# Shaping a nanobody against a bacterial aldolase

The target was 2-dehydro-3-deoxyphosphogluconate aldolase from Mammaliicoccus sciuri.

Target sequence: MSCQFELEHIGINTDNQSEALELANTLSEIFNLHPRHGQKSEFAGKYFECMKSPYLGRNGHIAMRTSNLEEAVKELKEKGIKFNTDTAAYDDHERLKNIYIDQEFGGFAIHILQSNI

Starting nanobody, numbered sequentially rather than by an antibody scheme: EVQLVESGGGVVQPGRSLRLSCAASGFTFSRSQMHWVRQAPGKGLEWIGNIKISGKKDYNPSLKSLVTISRDDSTNTLYLQMNSLRAEDTAIYYCARIQPYAPDDDEDLFPSWGKGTLVTVSS

Computed backbone of the complex, before any changes:
């Protein structure tokens, strides 16, 4: 049985807080999105995450979401996909909510999020 | 419930070494990235370093030569070894469970903190 995935957001690398803020504000203005301040990122709506410093992926990162991340990870591992366990994040019930695939794709890191719905 | 209890603090003379411990419970310690952070009197928080699930460690560059972080997953204990202590190392030392960044939700970056252990470097 194949899990389904949807695009969640795009992560964009910048070098510092002011560059991340300027980019997020610009994207928010262009596309009529709501900016949001985070600890490591400035956000433009739900689609754009502007990193305050580079993180995984030399060109940025791509987030996918799925309804059952633990099952999706099991299925992808059976297909030979390797995950970076140092990136794994868990919810209050110790269920996996985020993990990065252990390789780059066209210079992008890809991670998969547990959908809340 | 997540509990982190630091110990091993106290008054030490300059130039001495000290090992701090952090006893962890209420979560799967072996699947957690663990951090040490300190706060000197009247100053903000200063990150010391972390240790990841793989055992890989990152340190604050200004402290790298003075500290070593280790973990014992069989006893759910995190350690901070500090060498050549100086007066400026006087601080409250905290261990923390801070999950790897999940970019889509900053509320998921809620660290669990211990209450800290005081280290005083003084004659």
């Amino acid at each position: 049985m194949s899990c389904q995935f949807e695009l969640e957001h795009i992560g964009i690398n910048t070098d510092n807080q002011s560059e991340a803020l300027e980019l997020a504000n610009t994207l928010s203005e262009i596309f009529n999105l709501h900016p949001r301040h985070g600890q490591k990122s400035e956000f433009a709506g739900k689609y754009f995450e502007c990193m305050k410093s580079p993180y995984l992926g030399r060109n940025g990162h791509i987030a996918m979401r799925t309804s059952n991340l633990e099952e999706a990870v099991k299925e992808l591992k059976e297909k030979g996909i390797k995950f970076n366990t140092d990136t794994a994040a868990y919810d209050d019930h110790e269920r996996l909510k985020n993990i990065y695939i252990d390789q780059e794709f066209g210079g992008f890191a890809i991670h998969i999020l547990q959908s809340n719905i | 419930e997540v509990q982190l209890v630091e110990s091993g603090g106290g008054v030490v003379q300059p130039g001495r070494s000290l090992r701090l411990s952090c006893a962890a419970s209420g979560f799967t310690f072996s699947r957690s990235q663990m951090h040490w952070v300190r706060q000197a009197p009247g100053k903000g928080l200063e990150w010391i370093g972390n240790i990841k699930i793989s055992g890989k460690k990152d340190y604050n560059p200004s402290l790298k030569s003075l500290v070593t972080i280790s973990r014992d997953d069989s006893t759910n204990t995190l350690y901070l070894q500090m060498n050549s202590l100086r007066a400026e190392d006087t601080a409250i030392y905290y261990c923390a469970r801070i999950q790897p960044y999940a970019p889509d939700d900053d509320e998921d970056l809620f660290p669990s903190w211990g209450k800290g252990t005081l280290v005083t470097v003084s004659s």

All structures and binding outcomes here were predicted by computation, and none was measured in an assay.

## CDR3 and the target surfaces around Y90 and K40

The first design, Q99->E in the binder's CDR3, ranked worse than the starting sequence, which remained the template (the best design so far). Q99 had rested against target Y90 and hydrogen-bonded to its backbone. Glutamate lacks the amide's hydrogen-bond donor, which may have mattered, but the mutant could not be placed reliably enough to tell.

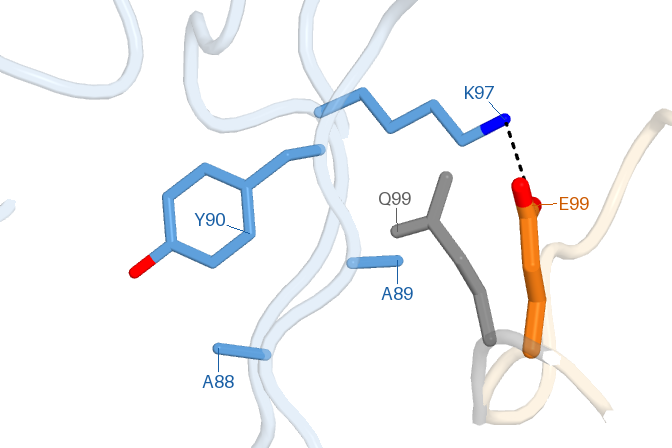
Q99->E near target A88, A89, Y90 and K97, with the old side chain gray, the new one orange and target residues blue. In every panel, a dashed line is a polar contact in that particular model; only those that persist from model to model count as bonds in the text.

D104->E ranked better and became the template. The aspartate had touched target L113 while lying near the like charge of target E8. In a shifted pose, the glutamate lay against target G38, Q39, K40 and F43 and hydrogen-bonded to the backbone of Q39, K40 and S41. Its extra reach probably helped, despite target E49 nearby. Other contacts rearranged too, including a new salt bridge from binder R97 to target D92.

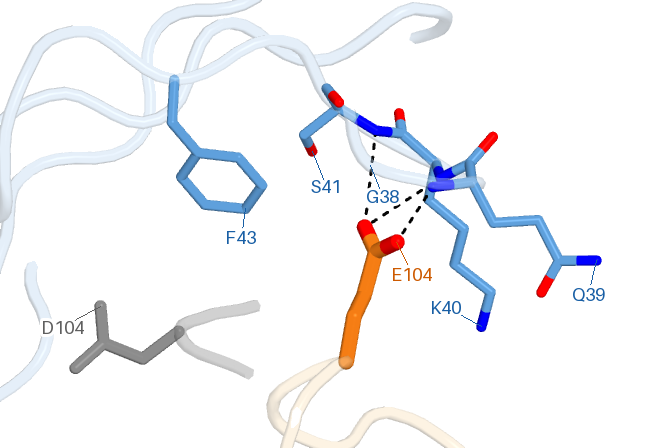
D104->E beside target G38, Q39, K40, S41 and F43, with the old binder laid onto the new pose.

P100->A was computed to be strongly unfavorable. The proline had nestled against target D86, T87 and A88, and no dependable pose emerged for alanine. The ring may have supplied both contact surface and a restraint on the loop's shape.

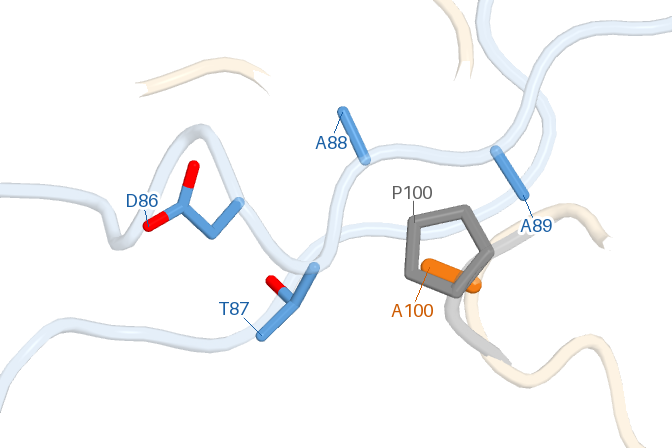
P100->A with target D86, T87, A88 and A89.

With E107->P, the design ranked higher, and the mutation was carried forward. Neither residue touched the target consistently, so direct contacts did not explain the gain. Proline may have stiffened CDR3, or removing a charge may have eased repulsion within this acidic stretch of the binder.

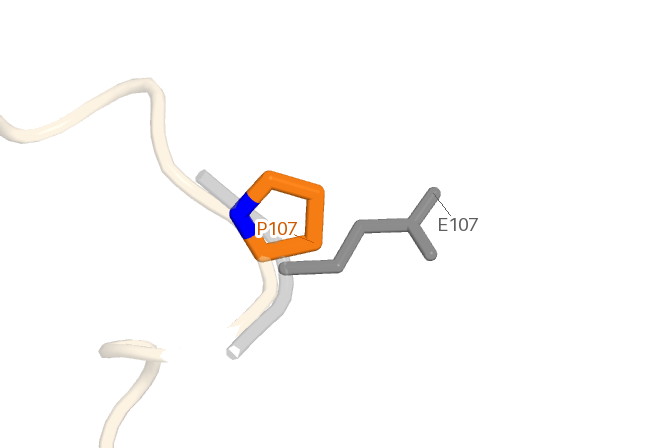
E107->P, with no target residue close enough to draw.

E104->L ranked far lower than the template. Leucine kept none of the glutamate's contacts around target Q39 and K40, and binder D108 lost its salt bridge to target K97. A hydrocarbon side chain cannot hydrogen-bond to backbone, which probably made it a poor match for this loop.

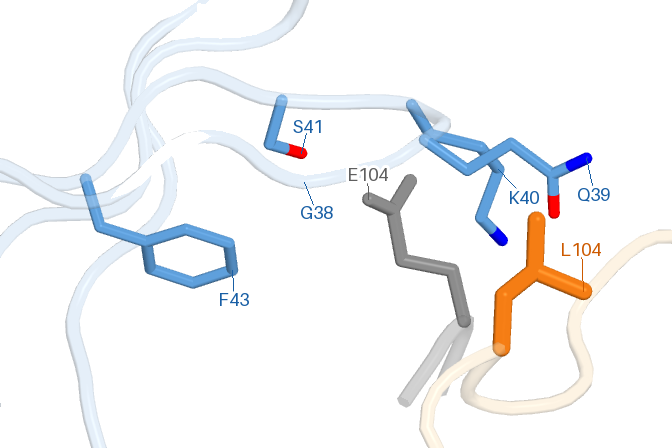
E104->L alongside target G38, Q39, K40, S41 and F43.

## CDR1 and CDR2

In CDR1, T28->R left the ranking about the same and was not kept. Threonine had hydrogen-bonded to target E94, while arginine formed a salt bridge with the same residue. The added attraction may have been offset by the cost of desolvating and ordering a long, charged side chain.

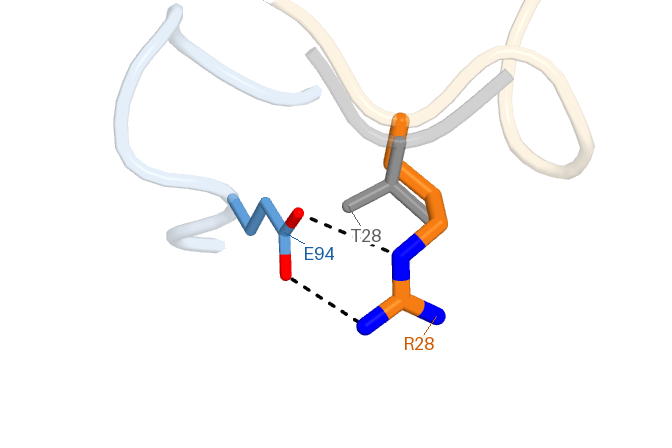
T28->R next to target E94.

The CDR2 mutation S54->Y ranked far worse. Serine had hydrogen-bonded to target D86 through both side chain and backbone, whereas tyrosine only grazed target T85. Binder I53 also lost its backbone bond to D86, and a new salt bridge from binder K52 to that aspartate did not compensate. The ring was probably too bulky for such a close approach.

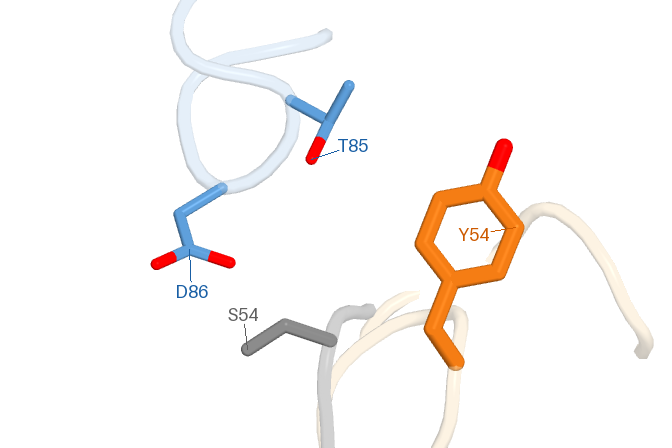
S54->Y with target T85 and D86.

Back in CDR1, G26->N was computed to be roughly neutral, and the template stayed as it was. Both residues made only glancing contact with target D92, so the added amide apparently found little to do.

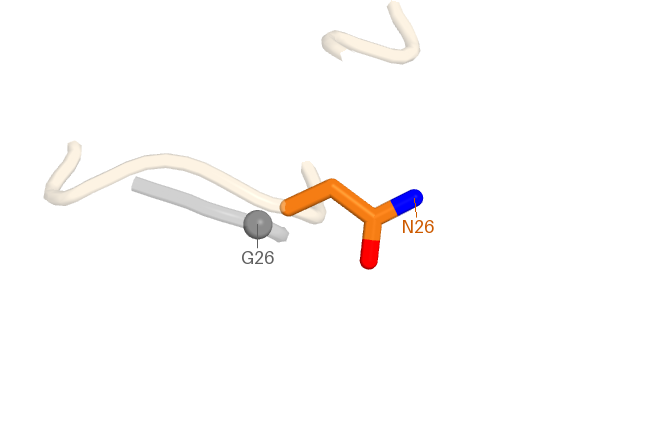
G26->N, with no target residue near enough to be shown.

## The center of CDR3

Q99->N ranked better and joined the template. Glutamine had touched target A89 and bonded to the backbone of Y90. The shorter asparagine bonded instead to the backbone of target T87 and A88, while binder D108 gained contact with target D91. Unlike the earlier glutamate, it preserved a neutral amide, and its length seemed to suit this backbone better.

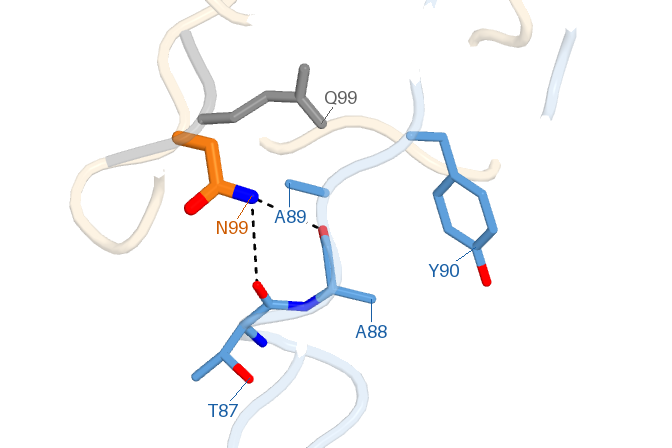
Q99->N beside target T87, A88, A89 and Y90.

A102->E ranked far below this template. Alanine had made a backbone hydrogen bond to target K40. Glutamate bonded instead to target H61 and N98, but brought its charge close to target E49. Binder N99 lost its bond to target T87, and binder Y101 lost contact with target Y100. Repulsion and a displaced loop plausibly outweighed the new bonds.

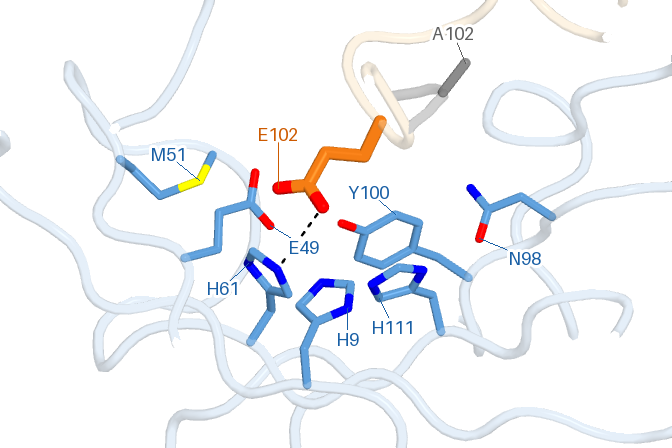
A102->E among target H9, E49, M51, H61, N98, Y100 and H111.

The charge reversal E104->R was computed to be highly unfavorable. Arginine gave up the backbone bonds to target Q39 and K40, forming a salt bridge with target E8 and a bond to the backbone of K46 while nearing the positive target R36. Binder N99, Y101 and D108 also lost contacts. The Q39–K40 backbone apparently called for a hydrogen-bond acceptor, which arginine's side chain could not provide.

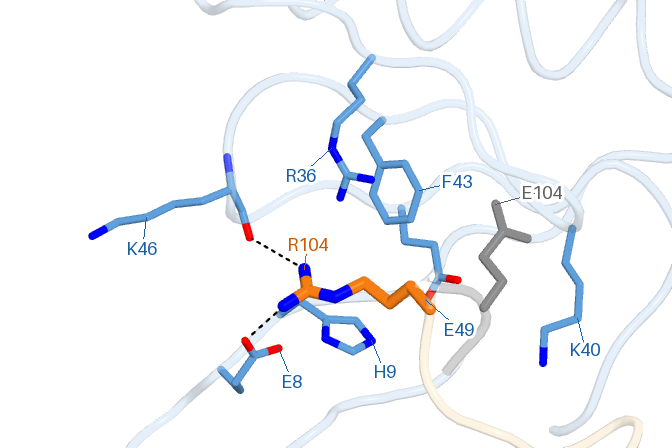
E104->R with target E8, H9, R36, K40, F43, K46 and E49.

N99->L ranked much lower. Leucine leaned against target A89 but could not reproduce asparagine's bonds to the T87 and A88 backbone, and binder R31 lost its salt bridge to target E94. Since the two side chains are similar in size, the result pointed to the value of the amide.

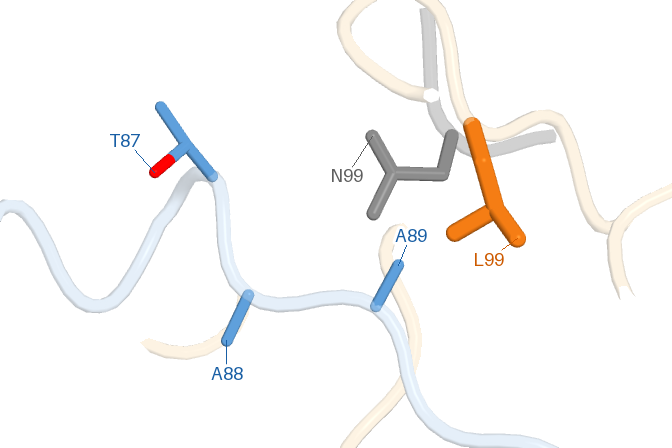
N99->L near target T87, A88 and A89.

The design carrying A102->Y ranked far worse. Its backbone bond to target K40 survived, but binder N99 lost its bond to target T87, and binder D108 parted from target D91. The ring gained no contact of its own and may have pushed neighboring residues out of position.

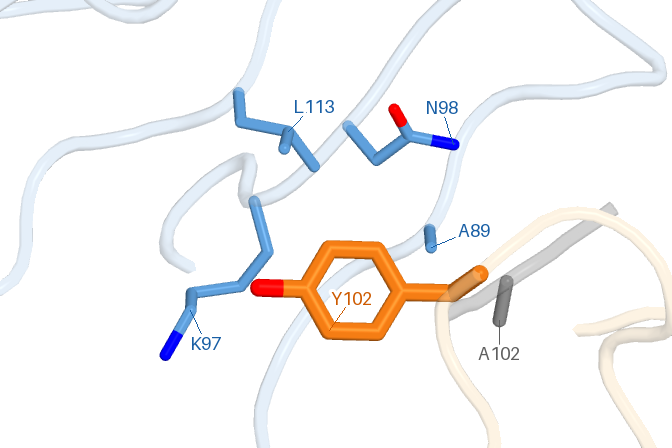
A102->Y with target A89, K97, N98 and L113.

A102->L was computed to be unfavorable. Leucine retained the bond to target K40 and added contact with target A89, yet binder N99 lost its bonds to the target backbone and binder R97 its salt bridge. Acidic, aromatic and aliphatic replacements had all disturbed N99, suggesting that position 102 needed to stay small.

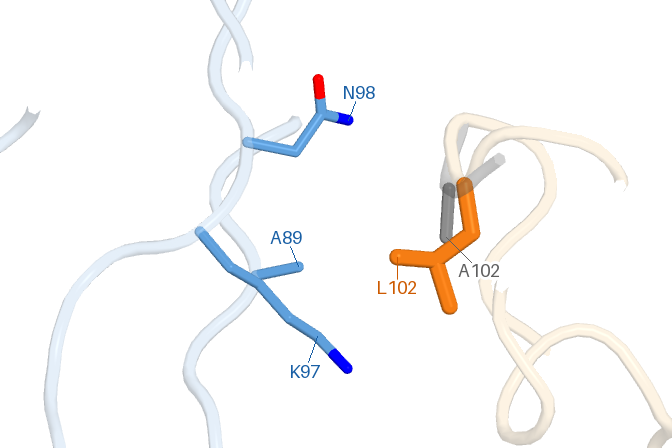
A102->L beside target A89, K97 and N98.

E104->A ranked far lower. Of the glutamate's contacts, alanine retained only target F43. Binder L109 and F110 reached target K40 and Q39, respectively, but binder T28, R97 and N99 each lost an interaction. Together with aspartate, leucine and arginine, this suggested that position 104 needed both reach and hydrogen-bond acceptors.

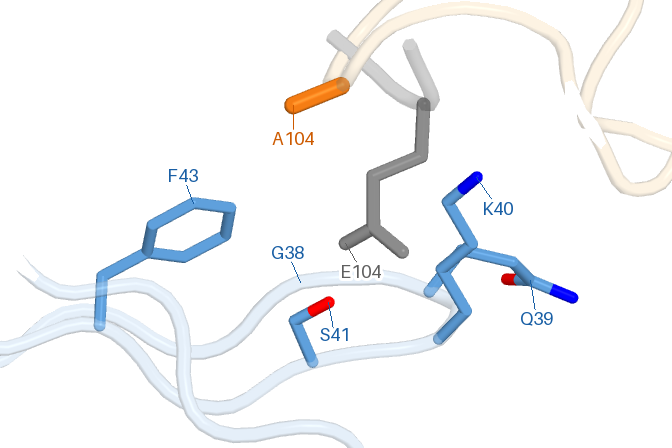
E104->A with target G38, Q39, K40, S41 and F43.

## CDR3 near target K97

D108->Q ranked about level with the template and was not adopted. A salt bridge to target K97 became a hydrogen bond, while contact with target D91 persisted without the pairing of like charges. Lost attraction and relieved repulsion may have cancelled.

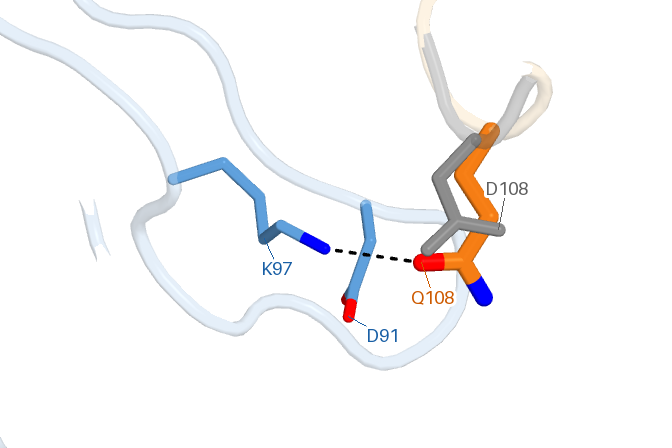
D108->Q near target D91 and K97.

D106->G made no clear difference to the ranking, so the template was retained. Aspartate had formed a salt bridge with target K97, which glycine scarcely reached. Binder D105 took up a bridge to that lysine and binder P103 and P107 gained contacts, perhaps balancing losses at binder T28, R97 and N99.

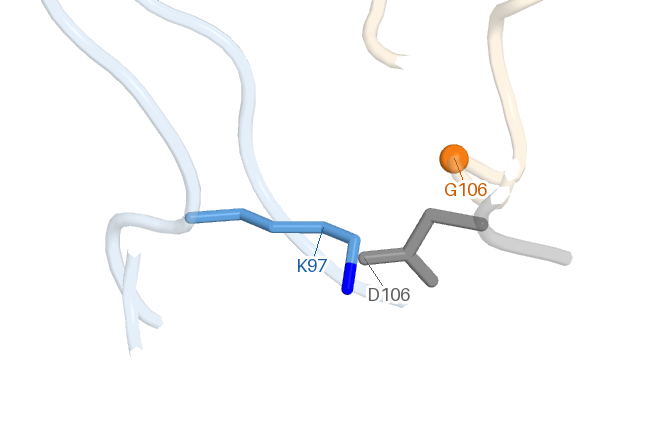
D106->G next to target K97.

## The interface as a whole

The best design combined Q99->N + D104->E + E107->P. It ranked far better than the starting nanobody, and its interface was predicted with confidence.

Final sequence: EVQLVESGGGVVQPGRSLRLSCAASGFTFSRSQMHWVRQAPGKGLEWIGNIKISGKKDYNPSLKSLVTISRDDSTNTLYLQMNSLRAEDTAIYYCARINPYAPEDDPDLFPSWGKGTLVTVSS

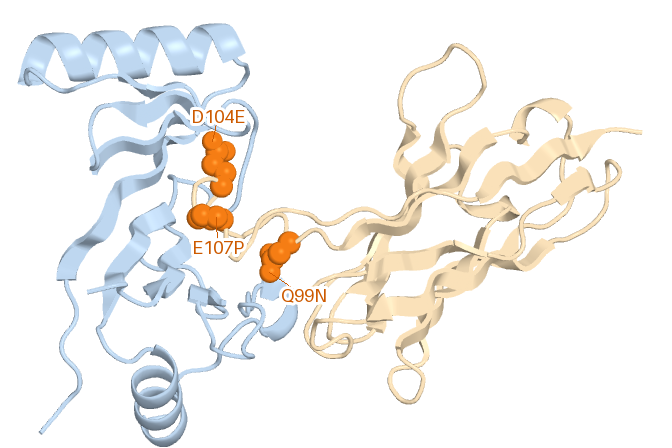
The whole final complex, with the target pale blue, the binder pale orange and side chains that differ from the start as orange spheres.

The predictions favored a CDR3 whose polar side chains had the length to meet the target's backbone: a short, neutral amide at binder position 99 for target T87 and A88, and glutamate at 104 for target Q39 and K40. Between them, they favored proline at 100 and a small alanine at 102, flanking binder Y101, which lay against target Y55, L56, T87 and Y100 and was never varied. Proline at binder position 107 helped without a steady contact.

Outside CDR3, the predictions favored a small hydrogen-bonding residue at binder position 54, facing target D86. Binder positions 26, 28, 106 and 108 each tolerated the one replacement tried. The changes to avoid for predicted binding were added bulk at 54 or 102, loss of proline at 100, an acidic or hydrophobic residue at 99, and a short, hydrophobic or positive residue at 104. New salt bridges did not rescue the mutations at 54 and 104 that gave up hydrogen bonds involving backbone.